A phenylalanine near the end of a helix marks the site on the target, a tail assembly chaperone. Leucine and methionine side chains lie beside it, while glutamines and an arginine make another stretch of the helix polar. The binder is a 125-residue nanobody, numbered sequentially rather than by an antibody scheme.

Target sequence: MANPIKGEIAFDADGTPYKLVFDFNAIVAIEEEFDIKMEDLGEVMGAKASSFRKVFQIGLQRFHDDVTEEEAGDIITAVGTAEASQLITRAFQASFPATEAGNTNARPQKAKGRRTG

Starting binder: QVQLVESGGGVVQTGDSLMLSCTVSGHTSGIILMGWFRQTPRKQREFVAAISTIIKLPIYGNSVKGRFTVSRDNAKNMVYLRMNSLKPEDTAVYFCAVDTGESTSTTISDVDYYWGQGTQVTVSS

The predicted pose of the binder on its target:
């Protein structure tokens, strides 16, 4: 076990460990691939499965530069589309962390979501 | 502090559509994900749908994919759930939820959310 490098998200797919990160080179690769503003990336990914798969592959390239688009698709199938979407969201969040100054006042109550099953 | 107010619940028939809204107010600049969970009396809350604020990526639970659409209005800090082809199994209290990015969990159902009070949706046969 190791502490994640800032911005990386670790996960397993069918017993194989992977790391997902959207570093500066990943951002450049996305902009070159799609010619879009980063704030609109989710609309492109939601519209086409091929776009979703490509972004997932780009996020794997820092640590897994030999993963093909088809293999990225297999990884998405193994973890499930909802979980793959969450992984991408958390990896982007890790690259663009919330800028809220710590808890200077009492925080509102939070509660965990719950999974069925 | 973040405050969430849901609206749009009600009683509808099988096959109908319904749209829920959630207004999010307070300190909203740190929100990374906005979405919806639902709960029936004998079950844990079930993830329904969410949308990331950073890249606007929609995320759907398996039971609703293809029937429900999540969207947001950035200018008004609102999140919506359009529910199509409703079934009796969709009957639940629907809760708006927001993630401010402070949870250590990467599993969407295990993240700590701020919660709304919930709105009842009842789908009759």
């Amino acid at each position: 076990m190791a502490n994640p490098i800032k911005g990386e998200i670790a996960f397993d797919a069918d017993g194989t460990p992977y790391k997902l990160v959207f570093d500066f080179n990943a951002i450049v690769a996305i902009e070159e691939e799609f010619d879009i503003k980063m704030e609109d990336l989710g609309e492109v990914m939601g519209a086409k499965a091929s776009s979703f798969r490509k972004v997932f592959q780009i996020g794997l390239q820092r640590f897994h530069d030999d993963v093909t688009e088809e293999e990225a698709g297999d990884i998405i199938t193994a973890v499930g589309t909802a979980e793959a979407s969450q992984l991408i969201t958390r990896a982007f969040q890790a690259s663009f962390p919330a800028t809220e100054a710590g808890n200077t006042n009492a925080r509102p109550q939070k509660a965990k979501g719950r999974r069925t099953g | 502090q973040v405050q969430l107010v849901e609206s749009g619940g009600g009683v509808v028939q099988t096959g109908d559509s319904l749209m829920l809204s959630c207004t999010v107010s307070g300190h909203t600049s740190g929100i990374i994900l906005m979405g919806w969970f639902r709960q029936t009396p004998r079950k844990q809350r079930e993830f329904v749908a969410a949308i990331s604020t950073i890249i606007k990526l929609p995320i759907y639970g398996n039971s609703v994919k293809g029937r429900f659409t999540v969207s947001r209005d950035n200018a008004k800090n609102m999140v919506y759930l359009r529910m199509n082809s409703l079934k009796p199994e969709d009957t639940a209290v629907y809760f708006c939820a927001v993630d401010t990015g402070e949870s250590t969990s990467t599993t969407i159902s295990d993240v700590d959310y701020y919660w709304g009070q919930g709105t009842q949706v009842t789908v009759s046969s």

At the outset, the binder's CDR2 loop rests against that phenylalanine, Phe92, while CDR3 runs from target Gln86 and Arg90 to the basic C-terminal tail. All structures and outcomes here are computed, with no experimental confirmation. Each design is made from, and compared with, the best so far, called the parent.

## Design 1: L33Q

Leu33 in CDR1, which only grazes target Thr89, becomes glutamine. L33Q makes the binder's predicted binding better and is carried forward. Gln33 hydrogen-bonds to target Gln86, which binder Ile59 now also touches. An amide probably suits this polar stretch better than an underused hydrophobic group.

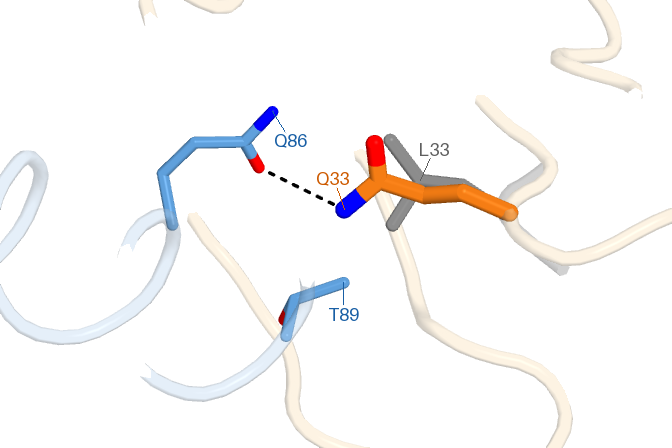
L33Q beside target Gln86 and Thr89, with the old side chain gray, the new one orange and target residues blue. Dashes in these pictures mark polar contacts in a single prediction; the discussion ignores those that don't recur across predictions.

## Design 2: I32V/I55F/L57I/V111T

In the parent, Ile32 touches target Gln93, Ile55 meets Met38, Leu41 and Phe92, and Leu57 lies against Gly42, Met45, Ser85 and Ile88. The backbones of Ile55 and Val111 bond to target Gly42 and Gly113, respectively. All told, the variant is predicted to bind far more weakly and is dropped. No reliable pose emerges. Reshaping two closely packed CDR2 residues may spoil the fit, but no single mutation can be blamed.

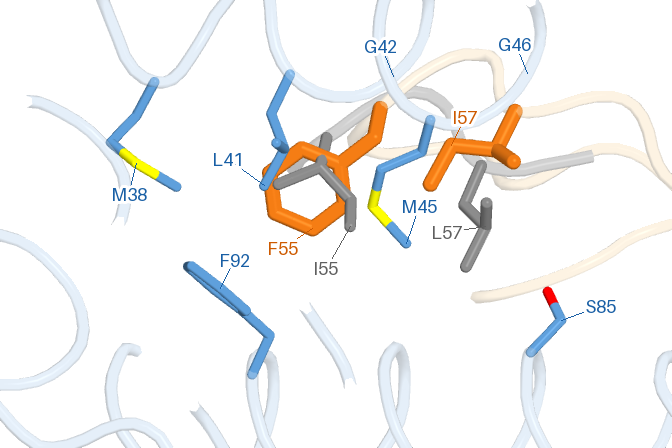
I55F and L57I with target Met38, Leu41, Gly42, Met45, Ser85 and Phe92.

## Design 3: I32H/G101L/T104W/V111Y

Binder Ile32 contacts target Gln93, Gly101 skims Arg90 and Gln93, Thr104 has no steady partner, and Val111 pairs with the Gly113 backbone. Carrying these four mutations, the binder is expected to bind far worse than the parent, which stays. Its placement is too uncertain to assign contacts, though the added bulk in CDR3 may be hard to accommodate.

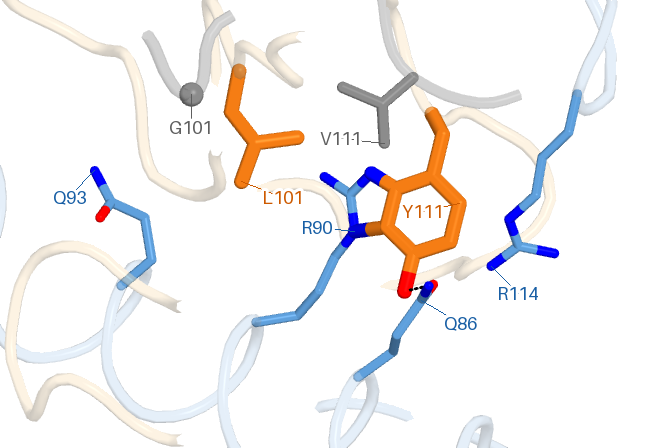
V111Y and G101L with target Gln86, Arg90, Gln93 and Arg114.

## Design 4: T106L

Thr106 in CDR3 sits against target Leu87 and Arg90. For predicted binding, T106L is beneficial, and it joins the parent. Leu106 contacts target Gln86 and Leu87. Elsewhere, binder Ile32 gains target Arg90 and binder Trp115 releases Ala111. A larger nonpolar side chain plausibly covers the surface around Leu87 better.

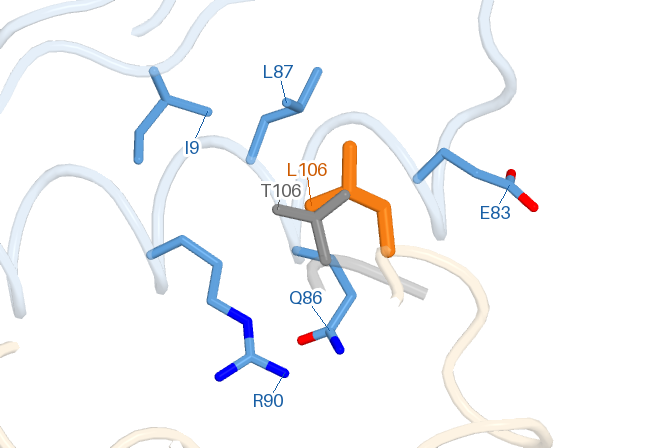
T106L among target Ile9, Glu83, Gln86, Leu87 and Arg90.

## Design 5: I59F

Ile59 in CDR2 covers target Ala82, Ser85 and Gln86. I59F makes the binder bind worse in the prediction, so isoleucine stays. The ring keeps Ala82 and Ser85 but loses Gln86, although binder Ile108 picks up Ala82. In this parent, the flat ring seems to follow the helix less closely.

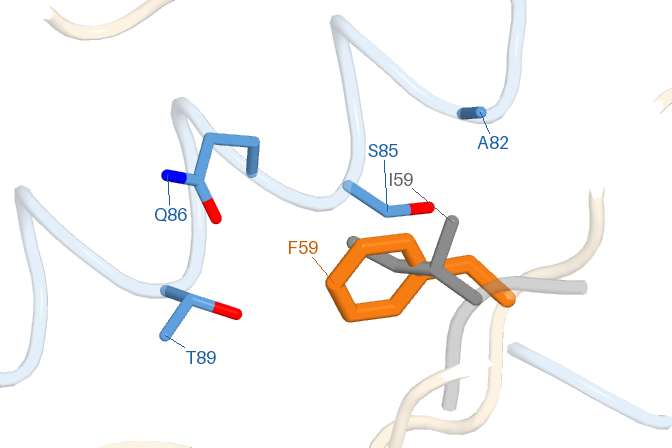
I59F against target Ala82, Ser85, Gln86 and Thr89.

## Design 6: G30M/I54L

Gly30 in CDR1 makes no lasting contact, whereas Ile54 in CDR2 touches target Phe92 and Gln93. Overall, the G30M/I54L variant is computed to bind more strongly and becomes the parent. Leu54 keeps both partners and extends to target Phe96, while binder Leu106 gains Ile9. Met30 remains unengaged. Leucine's reach across two aromatic rings is the likelier explanation, although the mutations are not tested separately.

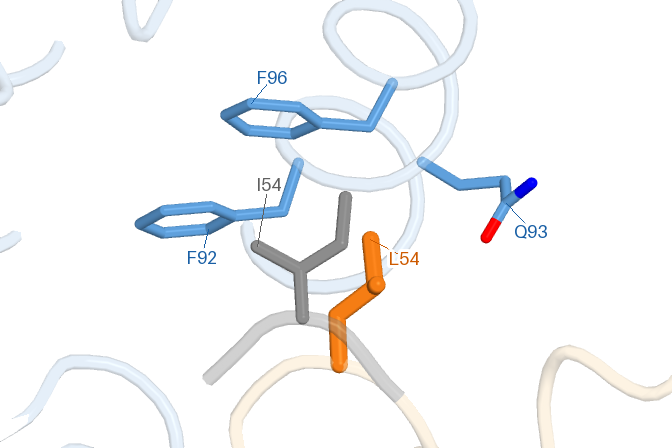
I54L with target Phe92, Gln93 and Phe96.

## Design 7: P58K/I59F/E102R/L106V

In CDR2, Pro58 brushes target Gly42, Gly46 and Ser85, and Ile59 covers Ala82, Ser85 and Gln86. In CDR3, Glu102 grazes target Lys110, and Leu106 now meets Ile9, Leu87 and Arg90. With all four mutations, the binder is predicted to bind better than the parent and replaces it.

The pose shifts, and Phe59 holds all of isoleucine's partners. Val106 touches target Ile9 and Arg90 and hydrogen-bonds through its backbone to Gln86, while Lys58 and Arg102 find no steady partner. Binder Gln33 gains target Thr89, binder Phe47 and Ile108 gain Ala82, and binder Leu57 loses Ile88. The benefit may come from this reseating along the helix, which cannot be assigned to one mutation.

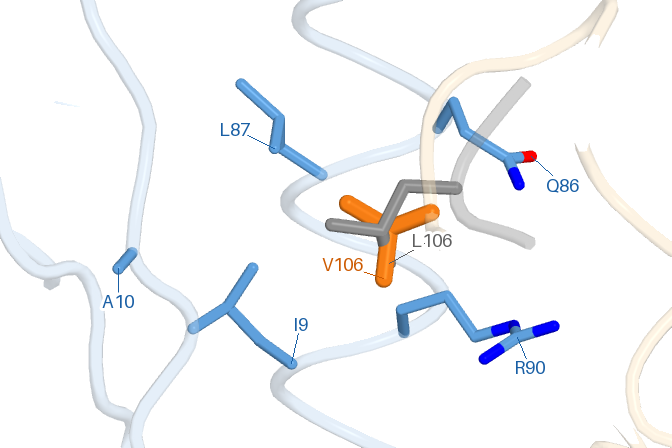
L106V with target Ile9, Ala10, Gln86, Leu87 and Arg90.

## Design 8: S29W/I32S/F59W/Y113F

Binder Ser29 and Tyr113 lightly touch target Arg114 and Gln86, respectively. Ile32 rests on target Arg90 and Gln93, and Phe59 on Ala82, Ser85 and Gln86. For modelled binding, the combination is very harmful, and it is discarded. Trp29 reaches target Glu100 and Trp59 adds Thr89, but Ser32 loses Arg90 and Phe113 has no stable contact. Binder Gln33 gives up Thr89, and Val106 loses Ile9 and its bond to Gln86. The new contacts apparently cannot repay these losses.

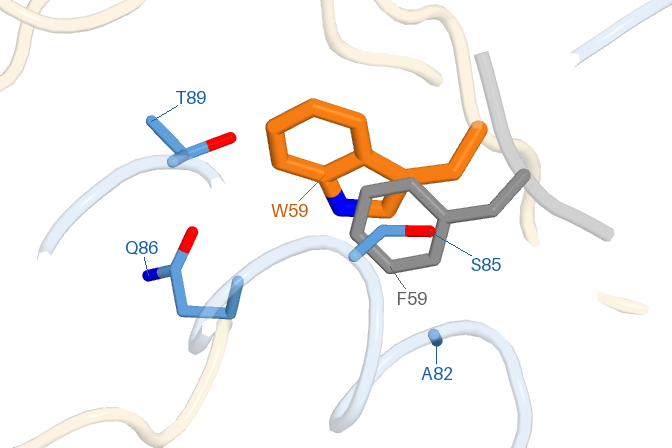
F59W against target Ala82, Ser85, Gln86 and Thr89.

## Design 9: T28G

Thr28 in CDR1 has no persistent contact with the target. T28G leaves predicted binding about the same and is not adopted. Gly28 just reaches target Gly102, and binder Phe47 slips off Ala82. The threonine side chain probably contributes little.

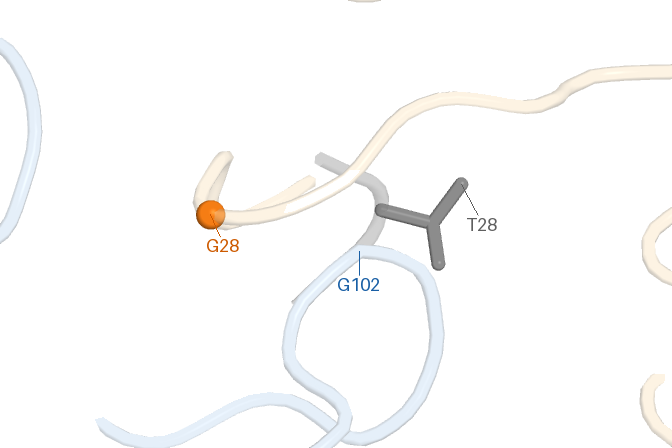
T28G near target Gly102, with the old binder laid onto the new pose.

## Design 10: Y113Q

Tyr113 in CDR3 makes only glancing contact with target Gln86. All told, the Y113Q variant is expected to bind far more weakly, so tyrosine remains. Gln113 has no steady partner. Binder Val106 gains target Leu87, but the backbone bonds from Val106 to Gln86 and from Ile108 to Glu83 disappear. The ring may brace CDR3 in a shape that allows those bonds.

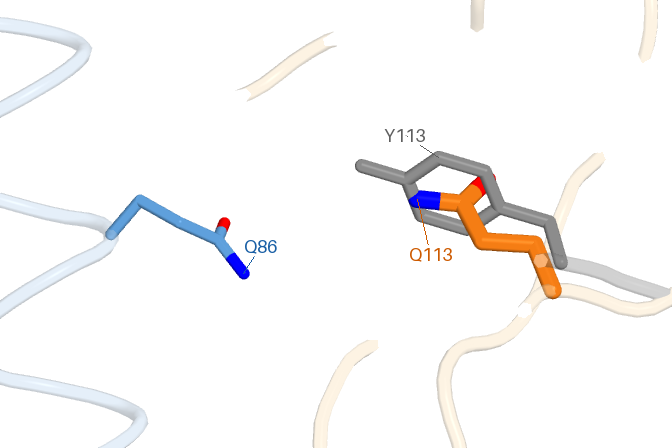
Y113Q beside target Gln86.

## Design 11: S52A/I55V

In CDR2, Ser52 touches target Thr89, while Ile55 nestles among Met38, Leu41 and Phe92 and bonds to the Gly42 backbone. Carrying S52A/I55V, the binder is modelled to bind far worse than the parent and is set aside. Ala52 scarcely reaches Thr89, and Val55 keeps only Phe92. In the shifted pose, binder Ile32, Gln33 and Leu54 lose target Arg90, Thr89 and Gln93, respectively, though Val106 gains Leu87. Valine may be too short for the hydrophobic patch, and the missing serine hydroxyl could also matter.

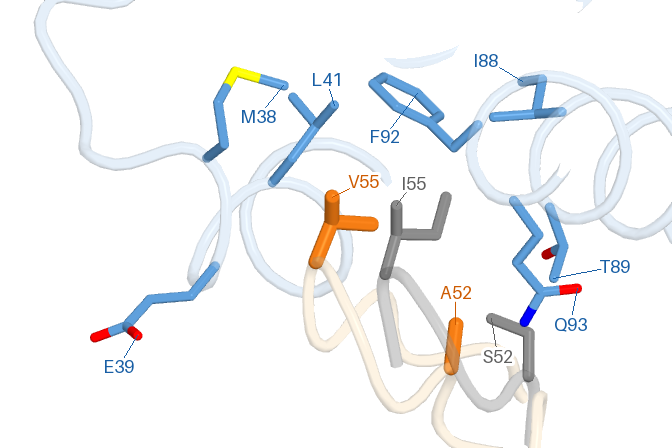
I55V and S52A with target Met38, Leu41, Thr89 and Phe92.

## Design 12: F59I

Phe59, lying across target Ala82, Ser85 and Gln86, reverts to isoleucine. For predicted binding, F59I is harmful, and phenylalanine is retained. Ile59 has the same partners, and binder Leu57 and Val106 gain target Ile88 and Leu87. However, binder Gln33 loses Thr89, Phe47 loses Ala82, and Val106 loses its bond to Gln86. The preference is opposite to that in design 5, suggesting that the ring helps only alongside one or more of the other design 7 mutations.

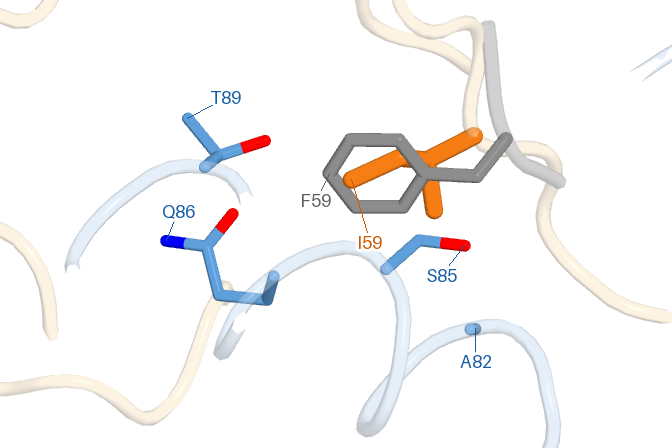
F59I against target Ala82, Ser85, Gln86 and Thr89.

## Design 13: V111Q

In this parent, Val111 of CDR3 merely skims target Gln86 and Arg90. V111Q makes computed binding far worse and is rejected. Gln111 grazes target Lys110 and the pose moves. Binder Phe47 leaves Ala82, Leu54 leaves Gln93, and Val106 trades Ile9 for Leu87. Valine's own contacts do not explain so large an effect, which may instead reflect a role in shaping the loop.

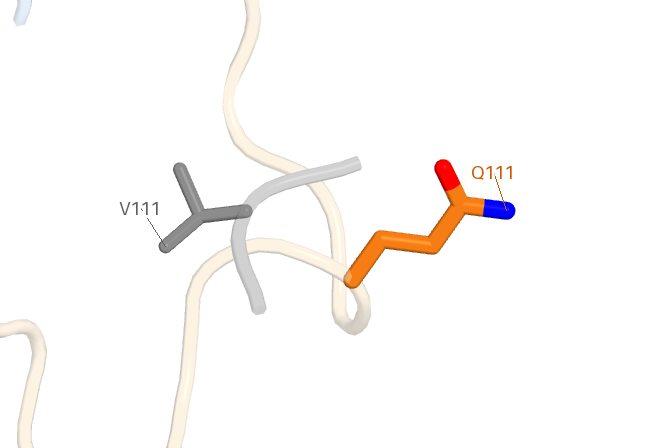
V111Q with the old binder laid onto the new pose and no target residue close enough to draw.

## Design 14: S52F/K56V

Binder Ser52 abuts target Thr89, and Lys56 lightly contacts Glu39, Gly42 and Glu43. Taken as a whole, the S52F/K56V variant is predicted to bind far more weakly, and the parent stands. There is no dependable pose to interpret. A ring may crowd Thr89, or removing lysine may cost attraction to the glutamates.

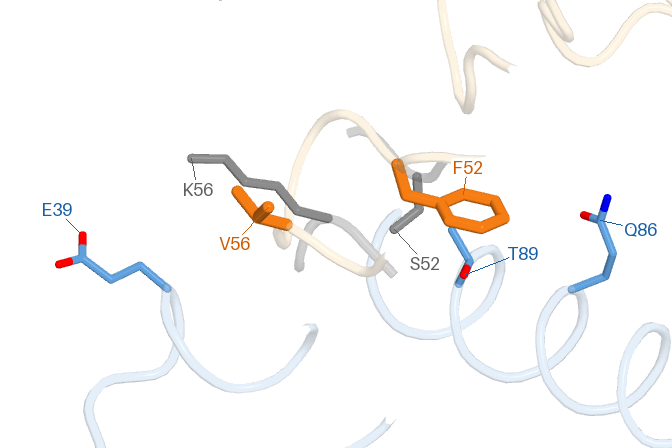
S52F and K56V with target Glu39, Gln86 and Thr89.

## Design 15: I108R

Ile108 in CDR3 lies against target Ala82, Glu83 and Gln86, with a backbone hydrogen bond to Glu83. Carrying I108R, the binder is expected to bind far worse than the parent, which is kept. Arg108 touches only Glu83, without that bond or a salt bridge, and binder Val106 loses its bond to Gln86. A complementary charge seems a poor substitute for compact nonpolar packing here.

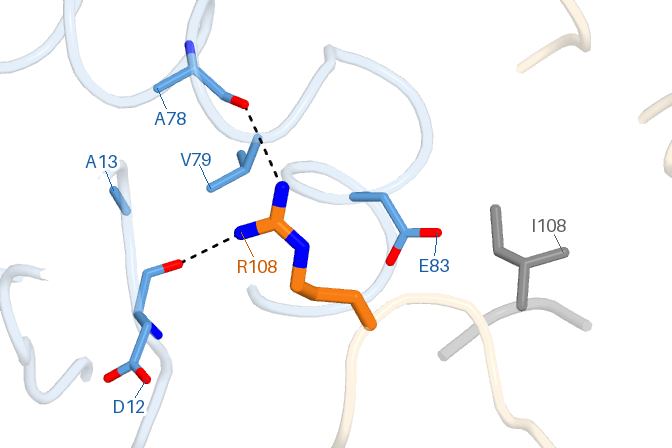
I108R near target Asp12, Ala13, Ala78, Val79 and Glu83, with the old binder laid onto the new pose.

## Design 16: I108L

The same Ile108, seated on target Ala82, Glu83 and Gln86, becomes leucine. For predicted binding, I108L is essentially inconsequential, and the parent is unchanged. Leu108 preserves these contacts and the backbone bond to Glu83. Aliphatic character and size appear to matter more than where the side chain branches.

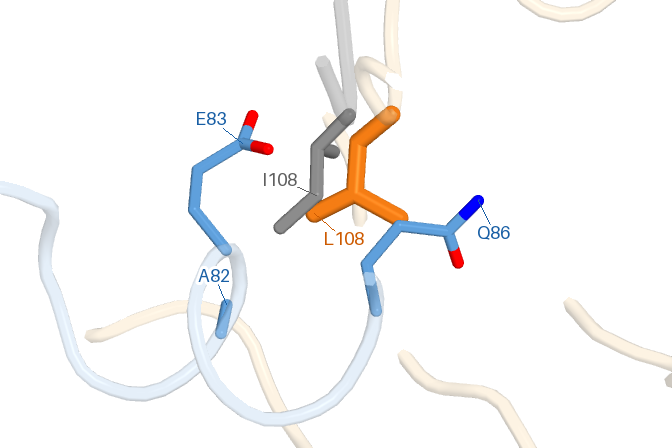
I108L with target Ala82, Glu83 and Gln86.

## Design 17: I55S/F59N

Two hydrophobic CDR2 residues become polar: Ile55, which meets target Met38, Leu41 and Phe92, and Phe59, which covers Ala82, Ser85 and Gln86. I55S/F59N makes modelled binding far worse and is not kept. Ser55 retains only the backbone bond to target Gly42. Asn59 touches Ala82 and Ser85 and hydrogen-bonds to the Ala82 backbone. As the pose shifts, the binder gains contacts with target Leu87, Ile88 and Thr99, but its Ile32 loses Arg90, Gln33 loses Thr89 and Val106 loses Ile9. The new hydrogen bond probably cannot replace the lost nonpolar packing.

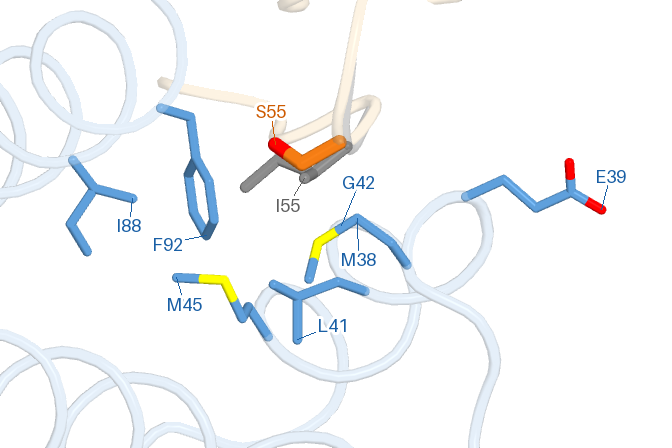
I55S with target Met38, Leu41, Gly42, Met45 and Phe92.

## What the predictions favor

The best binder is design 7, predicted to bind far better than the start. It carries G30M/L33Q/I54L/P58K/I59F/E102R/T106V.

Final sequence: QVQLVESGGGVVQTGDSLMLSCTVSGHTSMIIQMGWFRQTPRKQREFVAAISTLIKLKFYGNSVKGRFTVSRDNAKNMVYLRMNSLKPEDTAVYFCAVDTGRSTSVTISDVDYYWGQGTQVTVSS

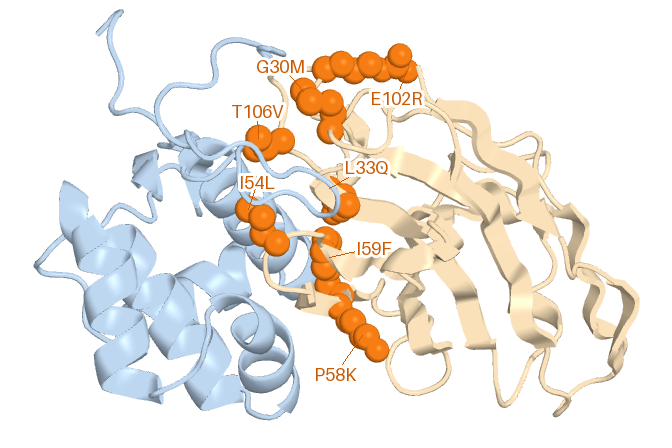
The whole final complex, with the target pale blue, the binder pale orange and side chains that differ from the start as orange spheres.

Against the hydrophobic patch of target Met38, Leu41, Met45, Phe92 and Phe96, the predictions favor sizeable aliphatic side chains in CDR2: Leu54, Ile55 and Leu57, with a small Ser52 beside target Thr89. Binder position 59 suits a hydrophobic residue, with phenylalanine preferred to isoleucine only in the later background.

Along target Ala82 to Arg90, they favor hydrogen bonds surrounded by compact packing. Binder Gln33 bonds to target Gln86, while binder Asp99 forms a salt bridge with Arg90, which Ile32 and the Ser103 backbone also engage. Positions 106 and 108 suit aliphatic residues, whose backbones bond to target Gln86 and Glu83 in the best design.

The predictions disfavor arginine at binder position 108 and glutamine in place of Val111 or Tyr113, even though those two residues hardly touch the target. Every design that alters Ile32, Ser52 or Ile55 also fares far worse, although each carries other mutations, so the case for preserving those three is less direct.